The target was an isochorismatase-like domain-containing protein.

Target sequence: MQNKSLVVIDIQNDITKNYKEIIDNVNRAIDWAVENEIHVVYIRHYNLSDGTRTFKPNTRGSELVPDMKLVSTNIFEKSKGNALTSEDFADFIRKNNISEFYIAGADAIACVKSTVYNMCKNNYKVTVI

Starting minibinder sequence: ETFFKATFEYKSGGKSRSLDVVVTEEGTVFLTVRPDPSSSYETLEEAVEELKKALKKSSGKLSPALRFALDIVKAFMEEE

The two are predicted to dock like this:
Amino acid sequence: MQNKSLVVIDIQNDITKNYKEIIDNVNRAIDWAVENEIHVVYIRHYNLSDGTRTFKPNTRGSELVPDMKLVSTNIFEKSKGNALTSEDFADFIRKNNISEFYIAGADAIACVKSTVYNMCKNNYKVTVI
Amino acid sequence: ETFFKATFEYKSGGKSRSLDVVVTEEGTVFLTVRPDPSSSYETLEEAVEELKKALKKSSGKLSPALRFALDIVKAFMEEE
Repeated sequence: MQNKSLVVIDIQNDITKNYKEIIDNVNRAIDWAVENEIHVVYIRHYNLSDGTRTFKPNTRGSELVPDMKLVSTNIFEKSKGNALTSEDFADFIRKNNISEFYIAGADAIACVKSTVYNMCKNNYKVTVI
Repeated sequence: ETFFKATFEYKSGGKSRSLDVVVTEEGTVFLTVRPDPSSSYETLEEAVEELKKALKKSSGKLSPALRFALDIVKAFMEEE
């Protein structure tokens, strides 16, 4: 495995329902990562606020979309926009000496922007697909 | 292949650093922070203007990619 990770951000039923093009693009990125011995990581977002109806824990909306390829068990959860706030993801990065990220995500624009910005500030090389 | 490429200098924690921004014709965005300052003489403000110009010329996959890159550059400006 290379010290690189594809990070699939928030491809859950509440964000990307029925976006065939997005799922197809994510599945191609996953295939590419596997072919190149790049780690594949899945970030699941949970909204913990009372006032939201999306991404609630233990709901169908918070589940990963069924048409997405699951090629690893690296599924880490976050409740903030920046995925680096997930302690399990941070532990994965440290254990595997990850220095470079490839980001695949859809219309979770705020989460993707926050994550990419913070990865860049922490001196990771970032490619957004 | 490369539609937009710029390197610009910014300060973080009192240190000068460089941010490389590349957007390909396919809409892939590459972002790299380097510890050494750039000799490009571009400021963050200049990078924003170049990205806005590129965005006006863009279509298809390029428009969302350039808008994303623009938003990242603006975030670096606000943190400076």

Every structure and binding effect described here was computed rather than measured.

The first step put V33Y+D71W+A75W into the binder, and computed binding went down sharply. In the starting design, V33 on the third strand rested against the target's C120. On the second helix, D71 formed a salt bridge with target K113, and A75 lay against target Y117. The variant could not be placed reliably, so its contacts were unknown. Three large rings may have crowded the interface, but none could be blamed individually. The starting design remained the template, the best design so far.

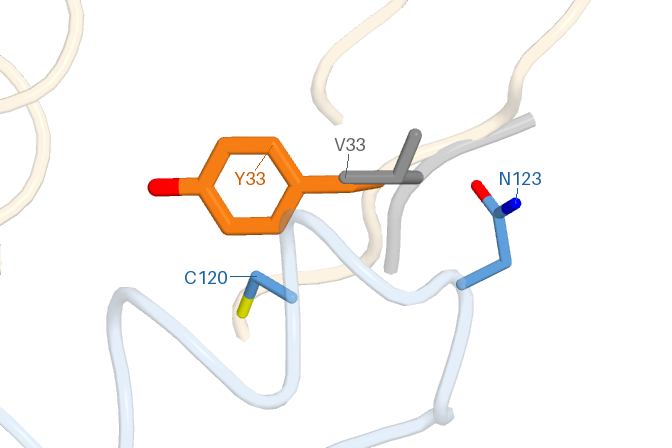
V33Y near target C120 and N123, with the variant overlaid on the earlier pose, the old side chain in gray, the new in orange and target residues in blue. These views use one predicted model apiece and draw its polar contacts as dashes; the discussion ignores those that don't recur across predictions.

Next came R34E, which left predicted binding about the same. Position 34 lies on the binder's third strand, and neither arginine nor glutamate kept up a contact with the target. That probably explains why even a reversal of charge mattered so little. The mutation was not kept.

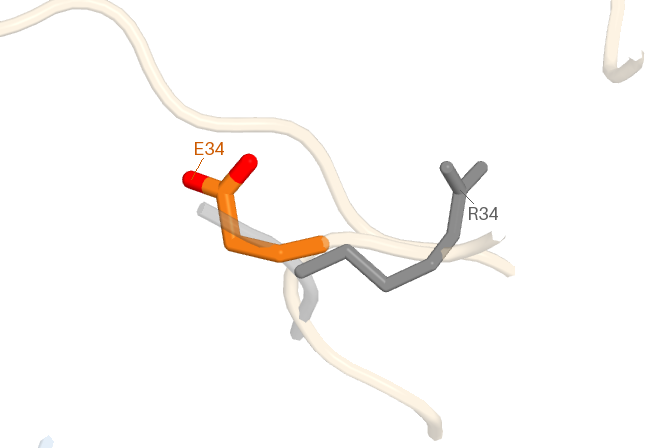
R34E, with no target residue near enough to be drawn.

V29Y+F30K+I72Q was predicted to destabilize the complex severely. The binder's V29 had shared a backbone hydrogen bond with target V128, F30 had leaned on target T127, and I72 had reached from the second helix to target K113, V116 and Y117. No dependable binding arrangement emerged afterward. Disturbing the strand pairing or placing a polar amide against a hydrophobic patch could each have been costly, and this step did not separate them.

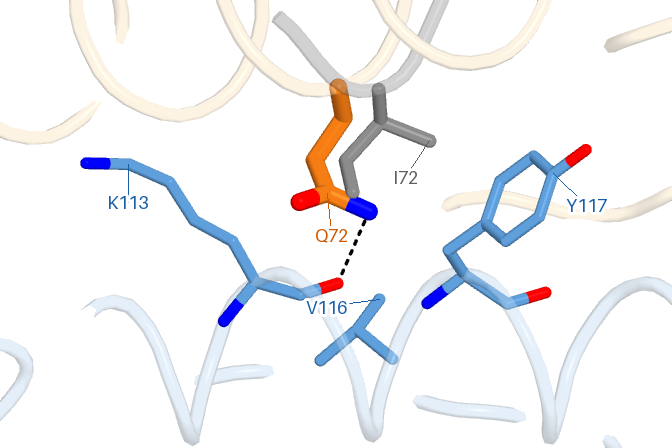
I72Q beside the target's K113, V116 and Y117.

With R17F, on the second strand, the binder was predicted to bind worse. The arginine had made a hydrogen bond to the target's N123. A phenylalanine side chain cannot supply that bond, and it found no lasting contact in exchange, which plausibly accounted for the loss. The starting design was still the template.

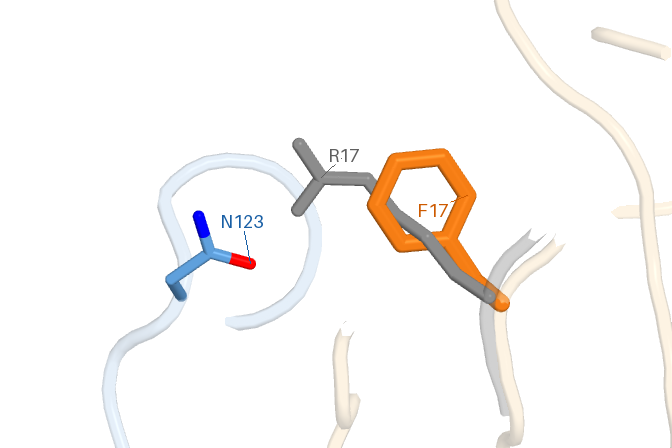
R17F and the target's N123.

A75M, on the second helix, was predicted to stabilize the complex. Alanine had touched only the target's Y117, whereas methionine reached both Y117 and K113. Its long, flexible, nonpolar side chain seems suited to a surface made of an aromatic ring and the hydrocarbon stem of a lysine. Although the binder's I72 gave up its own contact with Y117, the variant became the new template.

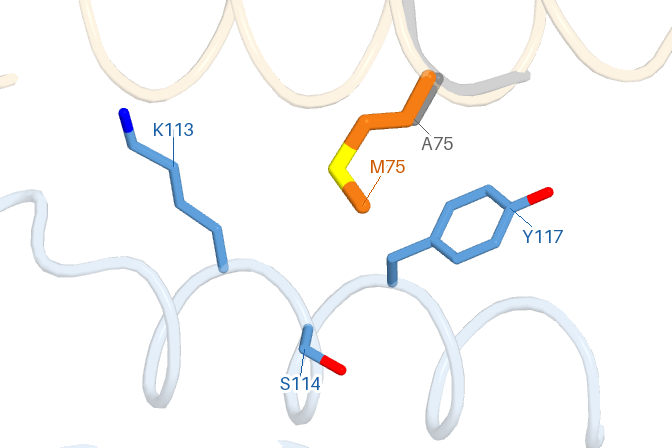
A75M with target residues K113, S114 and Y117.

On that template, L31I+P35L+I72M was far inferior by the score. On the third strand, I31 kept leucine's contact with target C120 and its backbone hydrogen bond to target V126, while L35 reached target N123, which proline had not. M72 added target Y117 to the K113 and V116 contacts of isoleucine. Elsewhere, the binder's F76 lost touch with target K121. These modest shifts did not explain so large a drop, and all three mutations were discarded.

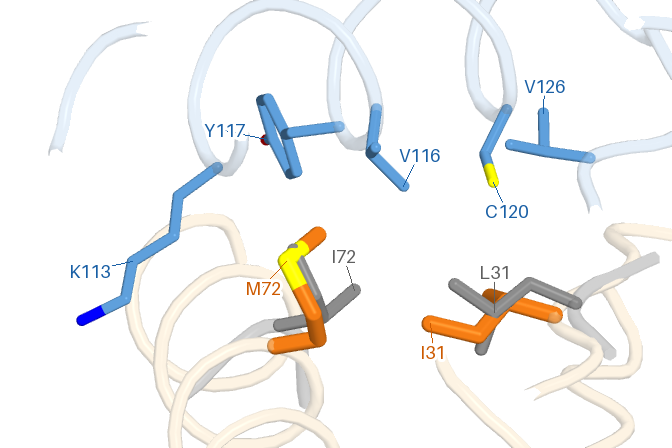
L31I and I72M among target K113, V116, Y117, C120 and V126.

The step E9P+M75F+E79D lowered computed binding. Like methionine, F75 lay against the target's K113 and Y117. Farther along the helix, D79 retained glutamate's hydrogen bond to target Y117 and salt bridge to target K121, though its packing shifted from K121 to Y117. Position 9 had no persistent target contact before or after, but proline lacks a backbone amide hydrogen and could have weakened the binder's first strand. The cause stayed unresolved, and the template stood.

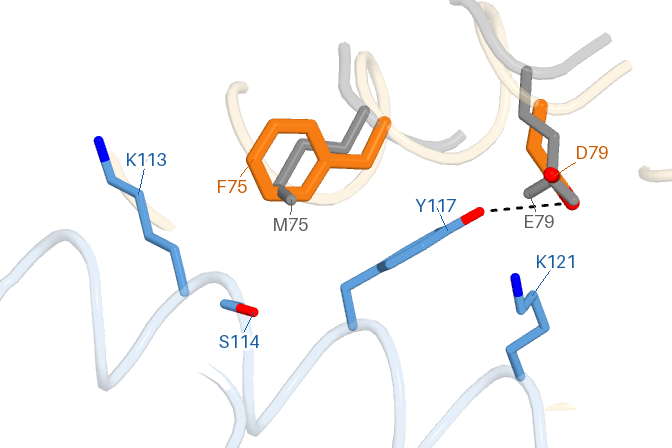
M75F and E79D with target K113, S114, Y117 and K121.

L31I was then tried alone, and it was predicted to destabilize the complex. Both side chains touched the target's C120, and the backbone hydrogen bond to target V126 survived, so the contacts offered no explanation. Isoleucine has the same atoms as leucine but branches closer to the backbone, and that shape may have fitted less well where the two strands met. It probably contributed to the earlier loss with L31I+P35L+I72M. Leucine stayed.

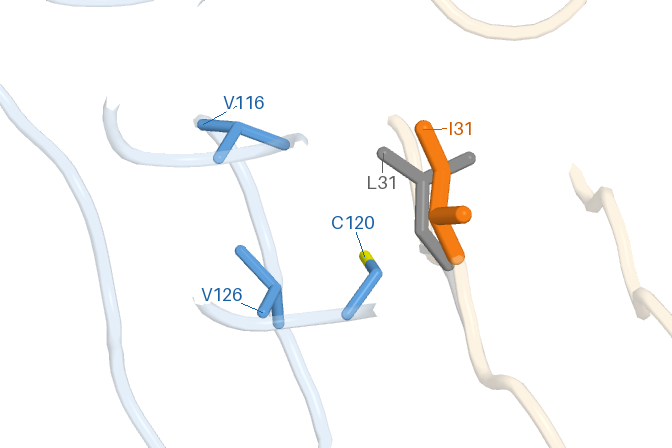
L31I next to the target's V116, C120 and V126.

E79N made no appreciable difference to computed binding. Glutamate had hydrogen-bonded to target Y117 and had both packed against target K121 and formed a salt bridge with it. The shorter, neutral asparagine simply rested on Y117. Those polar interactions were apparently worth little on balance, as often happens at an interface edge where water competes for charged groups. The template kept E79.

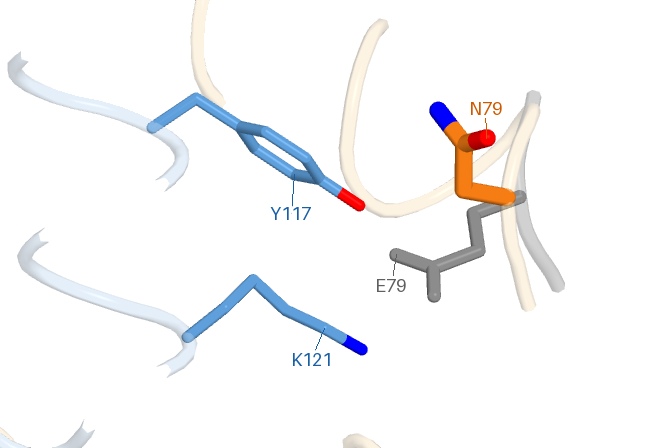
E79N facing target Y117 and K121.

The pair R34E+I72M was inferior by the score and was set aside. Position 34 again stayed clear of the target, while M72 held on to target K113 and V116 and added Y117. Because R34E alone had been neutral in the starting design, suspicion fell on the methionine in this particular setting, although its contacts did not show why. Touching more of the target did not ensure a better prediction.

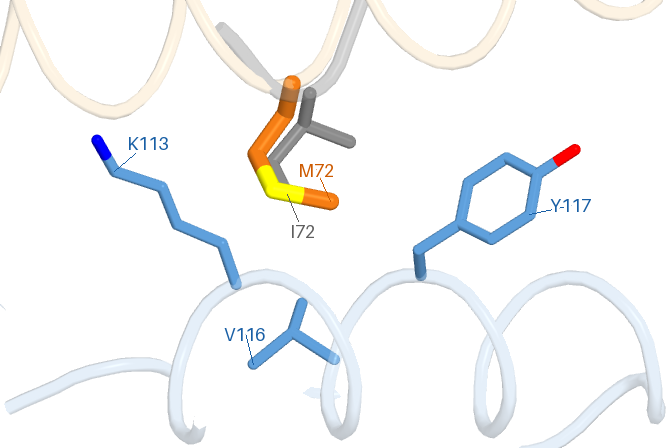
I72M against target K113, V116 and Y117.

With R17F+F30A, computed binding went up, and both mutations joined A75M in the template. The contacts did not account for the gain. F17 again gave up the hydrogen bond to target N123, and A30 only grazed target V126 and T127, where phenylalanine had sat against T127. Since R17F alone had been unfavorable, F30A or the combination was the likelier source. Removing a bulky ring may have let the strands settle together, but F30A was never tested alone.

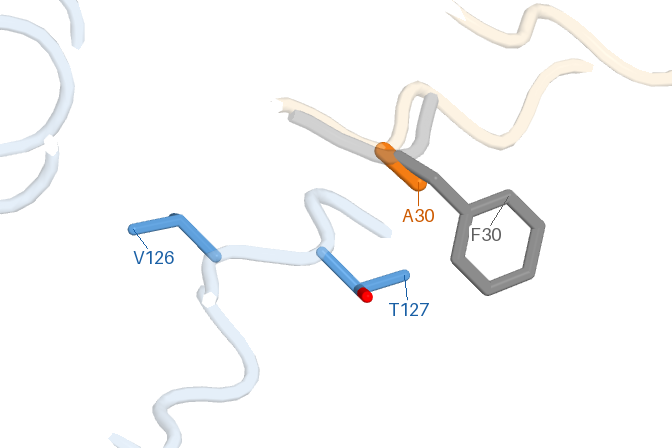
F30A alongside the target's V126 and T127.

D71E+I72T gave a binder predicted to bind much worse than this template. E71 still lay against target K113 but no longer formed the salt bridge, despite keeping the negative charge. T72 merely brushed target K113 and V116, where isoleucine had packed. The binder's L31 also lost target C120, and a new hydrogen bond from binder Y10 to target K121 did not compensate. The longer acid may have been misaligned and threonine too small and polar, though their shares could not be separated.

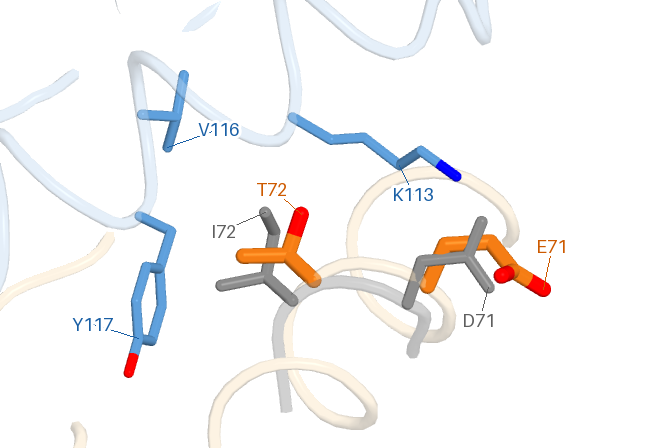
I72T and D71E near target K113, V116 and Y117.

A30R+V33S+F76M came out level with the template by the score and was not adopted. R30 made fuller contact with target T127 than alanine had, and S33 touched target C120 as valine had. On the helix, F76 had spanned target Y117, C120 and K121, whereas M76 kept only Y117, which the binder's I72 also regained. Either each mutation was tolerated or gains and losses cancelled.

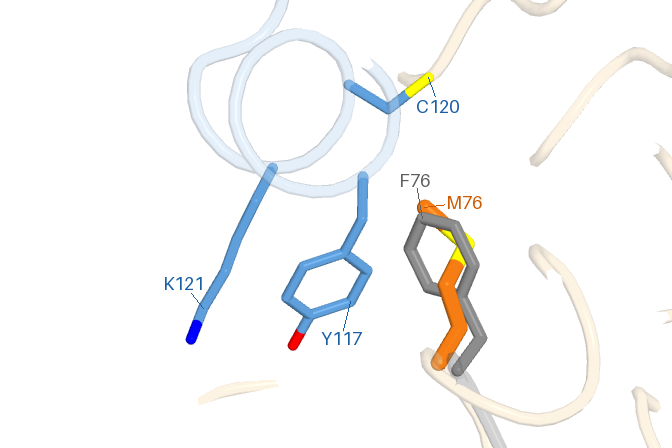
F76M with the target's Y117, C120 and K121.

After V29K+F76W, computed binding fell steeply. The template's V29 had paired through its backbone with target V128, and F76 had covered target Y117, C120 and K121. The variant had no trustworthy placement to compare. A charge in the pairing strand or an oversized ring on the helix might have disrupted the fit, and neither mutation was retained.

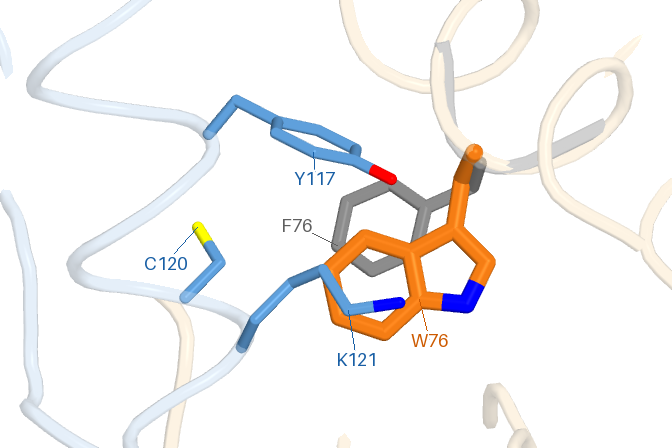
F76W beside target Y117, C120 and K121.

The single mutation F68Y was predicted to bind worse. On the second helix, phenylalanine had nestled among the target's V112, K113, V116 and V128. Tyrosine added a contact with target D107 and a hydrogen bond to the backbone of K113, but it lost V116, and the binder's L31 lost target C120. Accommodating the hydroxyl probably shifted the ring within this valine-rich patch, costing more than the new bond repaid. The template kept F68.

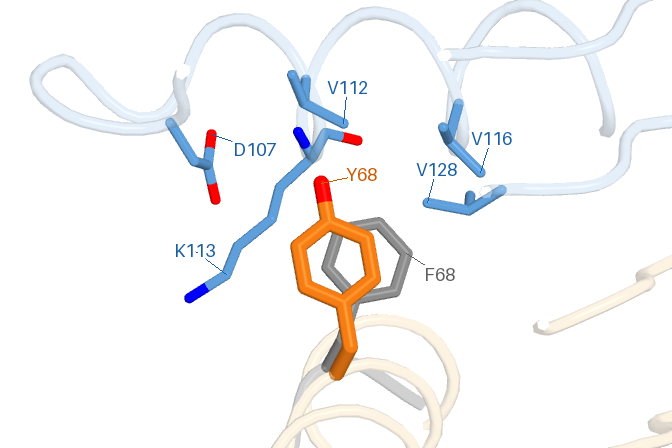
F68Y among target D107, V112, K113, V116 and V128.

V29I+E79Q left the predicted stability of the complex essentially unchanged. I29 preserved the backbone hydrogen bond to target V128 and also packed against that residue, in keeping with a slightly larger side chain that suits strands. Q79 traded glutamate's hydrogen bond to target Y117 and its contacts with target K121 for packing on Y117. As with E79N, that salt bridge looked dispensable. The template did not change.

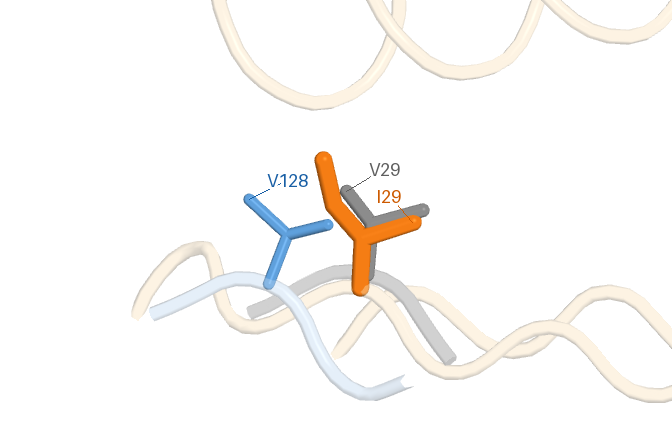
V29I and the target's V128.

By the score, A30L+F76I+E79R was greatly inferior. L30 reached target K125 and T127, more than alanine had managed, and the binder's I72 regained target Y117. However, I76 lost target C120 and K121, and R79 lost glutamate's polar interactions, leaving both resting only on Y117. Similar losses had been tolerated before, so contacts alone were not the explanation. Isoleucine's branched shape in the helix or a positive charge near K121 may have hurt, and L30 could not be ruled out.

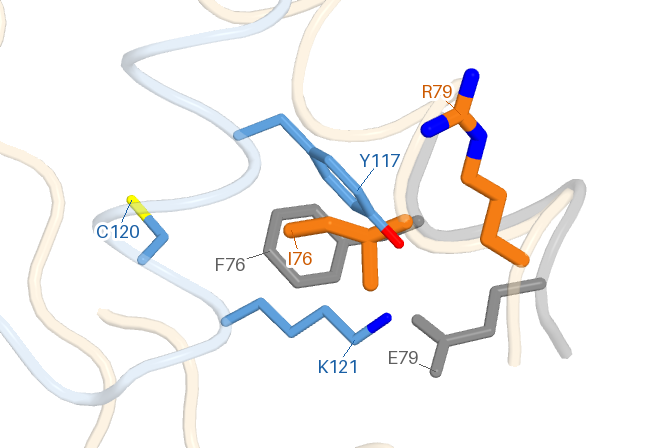
F76I and E79R opposite target Y117, C120 and K121.

T28R+I72M+E79N was predicted to bind better and became the template. On the third strand, threonine had only skimmed target T127, V128 and I129, whereas the long arginine lay against T127 and I129. M72 again added target Y117, and N79 exchanged glutamate's polar interactions for packing on that ring. The binder's A30 settled against T127, while L31 lost target C120 and F76 lost target K121. E79N had been neutral alone and I72M had appeared in losing variants, so R28 was a plausible contributor, but no variant isolated it.

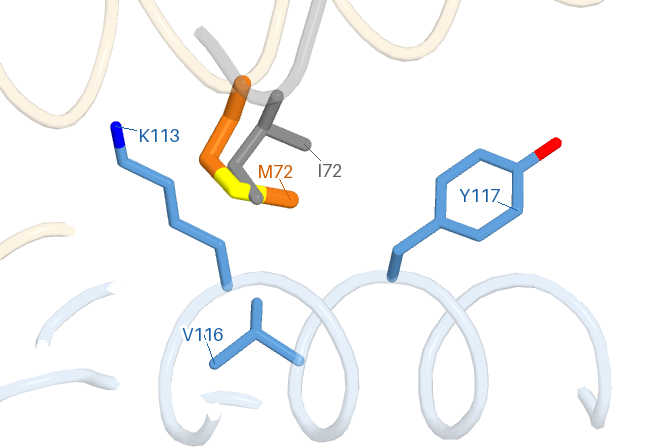
I72M with the target's K113, V116 and Y117.

That design was the best overall. It carried R17F+T28R+F30A+I72M+A75M+E79N, had a confidently modelled interface, and was predicted to bind far better than the starting design.

Final sequence: ETFFKATFEYKSGGKSFSLDVVVTEEGRVALTVRPDPSSSYETLEEAVEELKKALKKSSGKLSPALRFALDMVKMFMENE

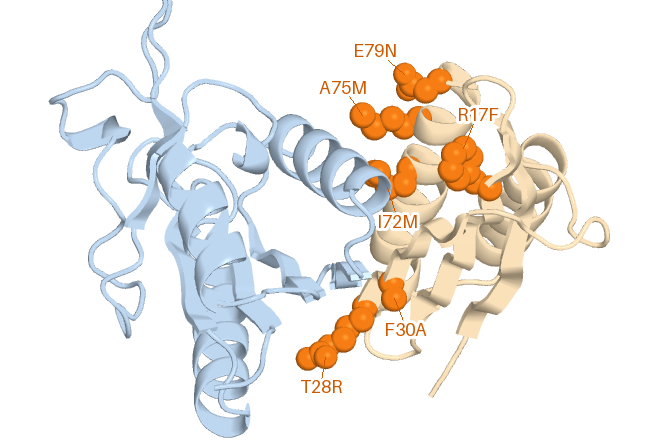
The whole final complex, with the target in pale blue, the binder in pale orange and side chains that differ from the start as orange spheres.

Taken together, the predictions favored a binder that met this target with a strand and a helix. On the strand, binder positions 29 and 31 made backbone hydrogen bonds to target V128 and V126. Valine or isoleucine suited 29, and leucine was preferred over isoleucine at 31. The best design had a long arginine at 28, a small alanine at 30 and a compact valine at 33 against target C120, although the evidence for each came from combined mutations.

On the helix, the predictions favored mostly nonpolar side chains covering target V112, K113, V116, Y117 and C120. That meant phenylalanine at binder position 68, isoleucine or methionine at 72 depending on the accompanying mutations, and methionine at 75, the one gain traced to a single mutation. Phenylalanine served at 76, with methionine tolerated in one combination. Aspartate at 71 kept the salt bridge to target K113, while 79 accepted glutamate or a neutral amide.

The predictions disfavored F68Y, L31I and R17F when each came alone. With less certainty, because the mutations came in groups, they also argued against large rings at binder positions 33, 71 and 75, tyrosine or lysine at 29, polar residues at 72, and tryptophan or isoleucine at 76. Side chains shaped to the target's nonpolar patches, beside an intact strand pairing, appeared to matter more than simply adding contacts.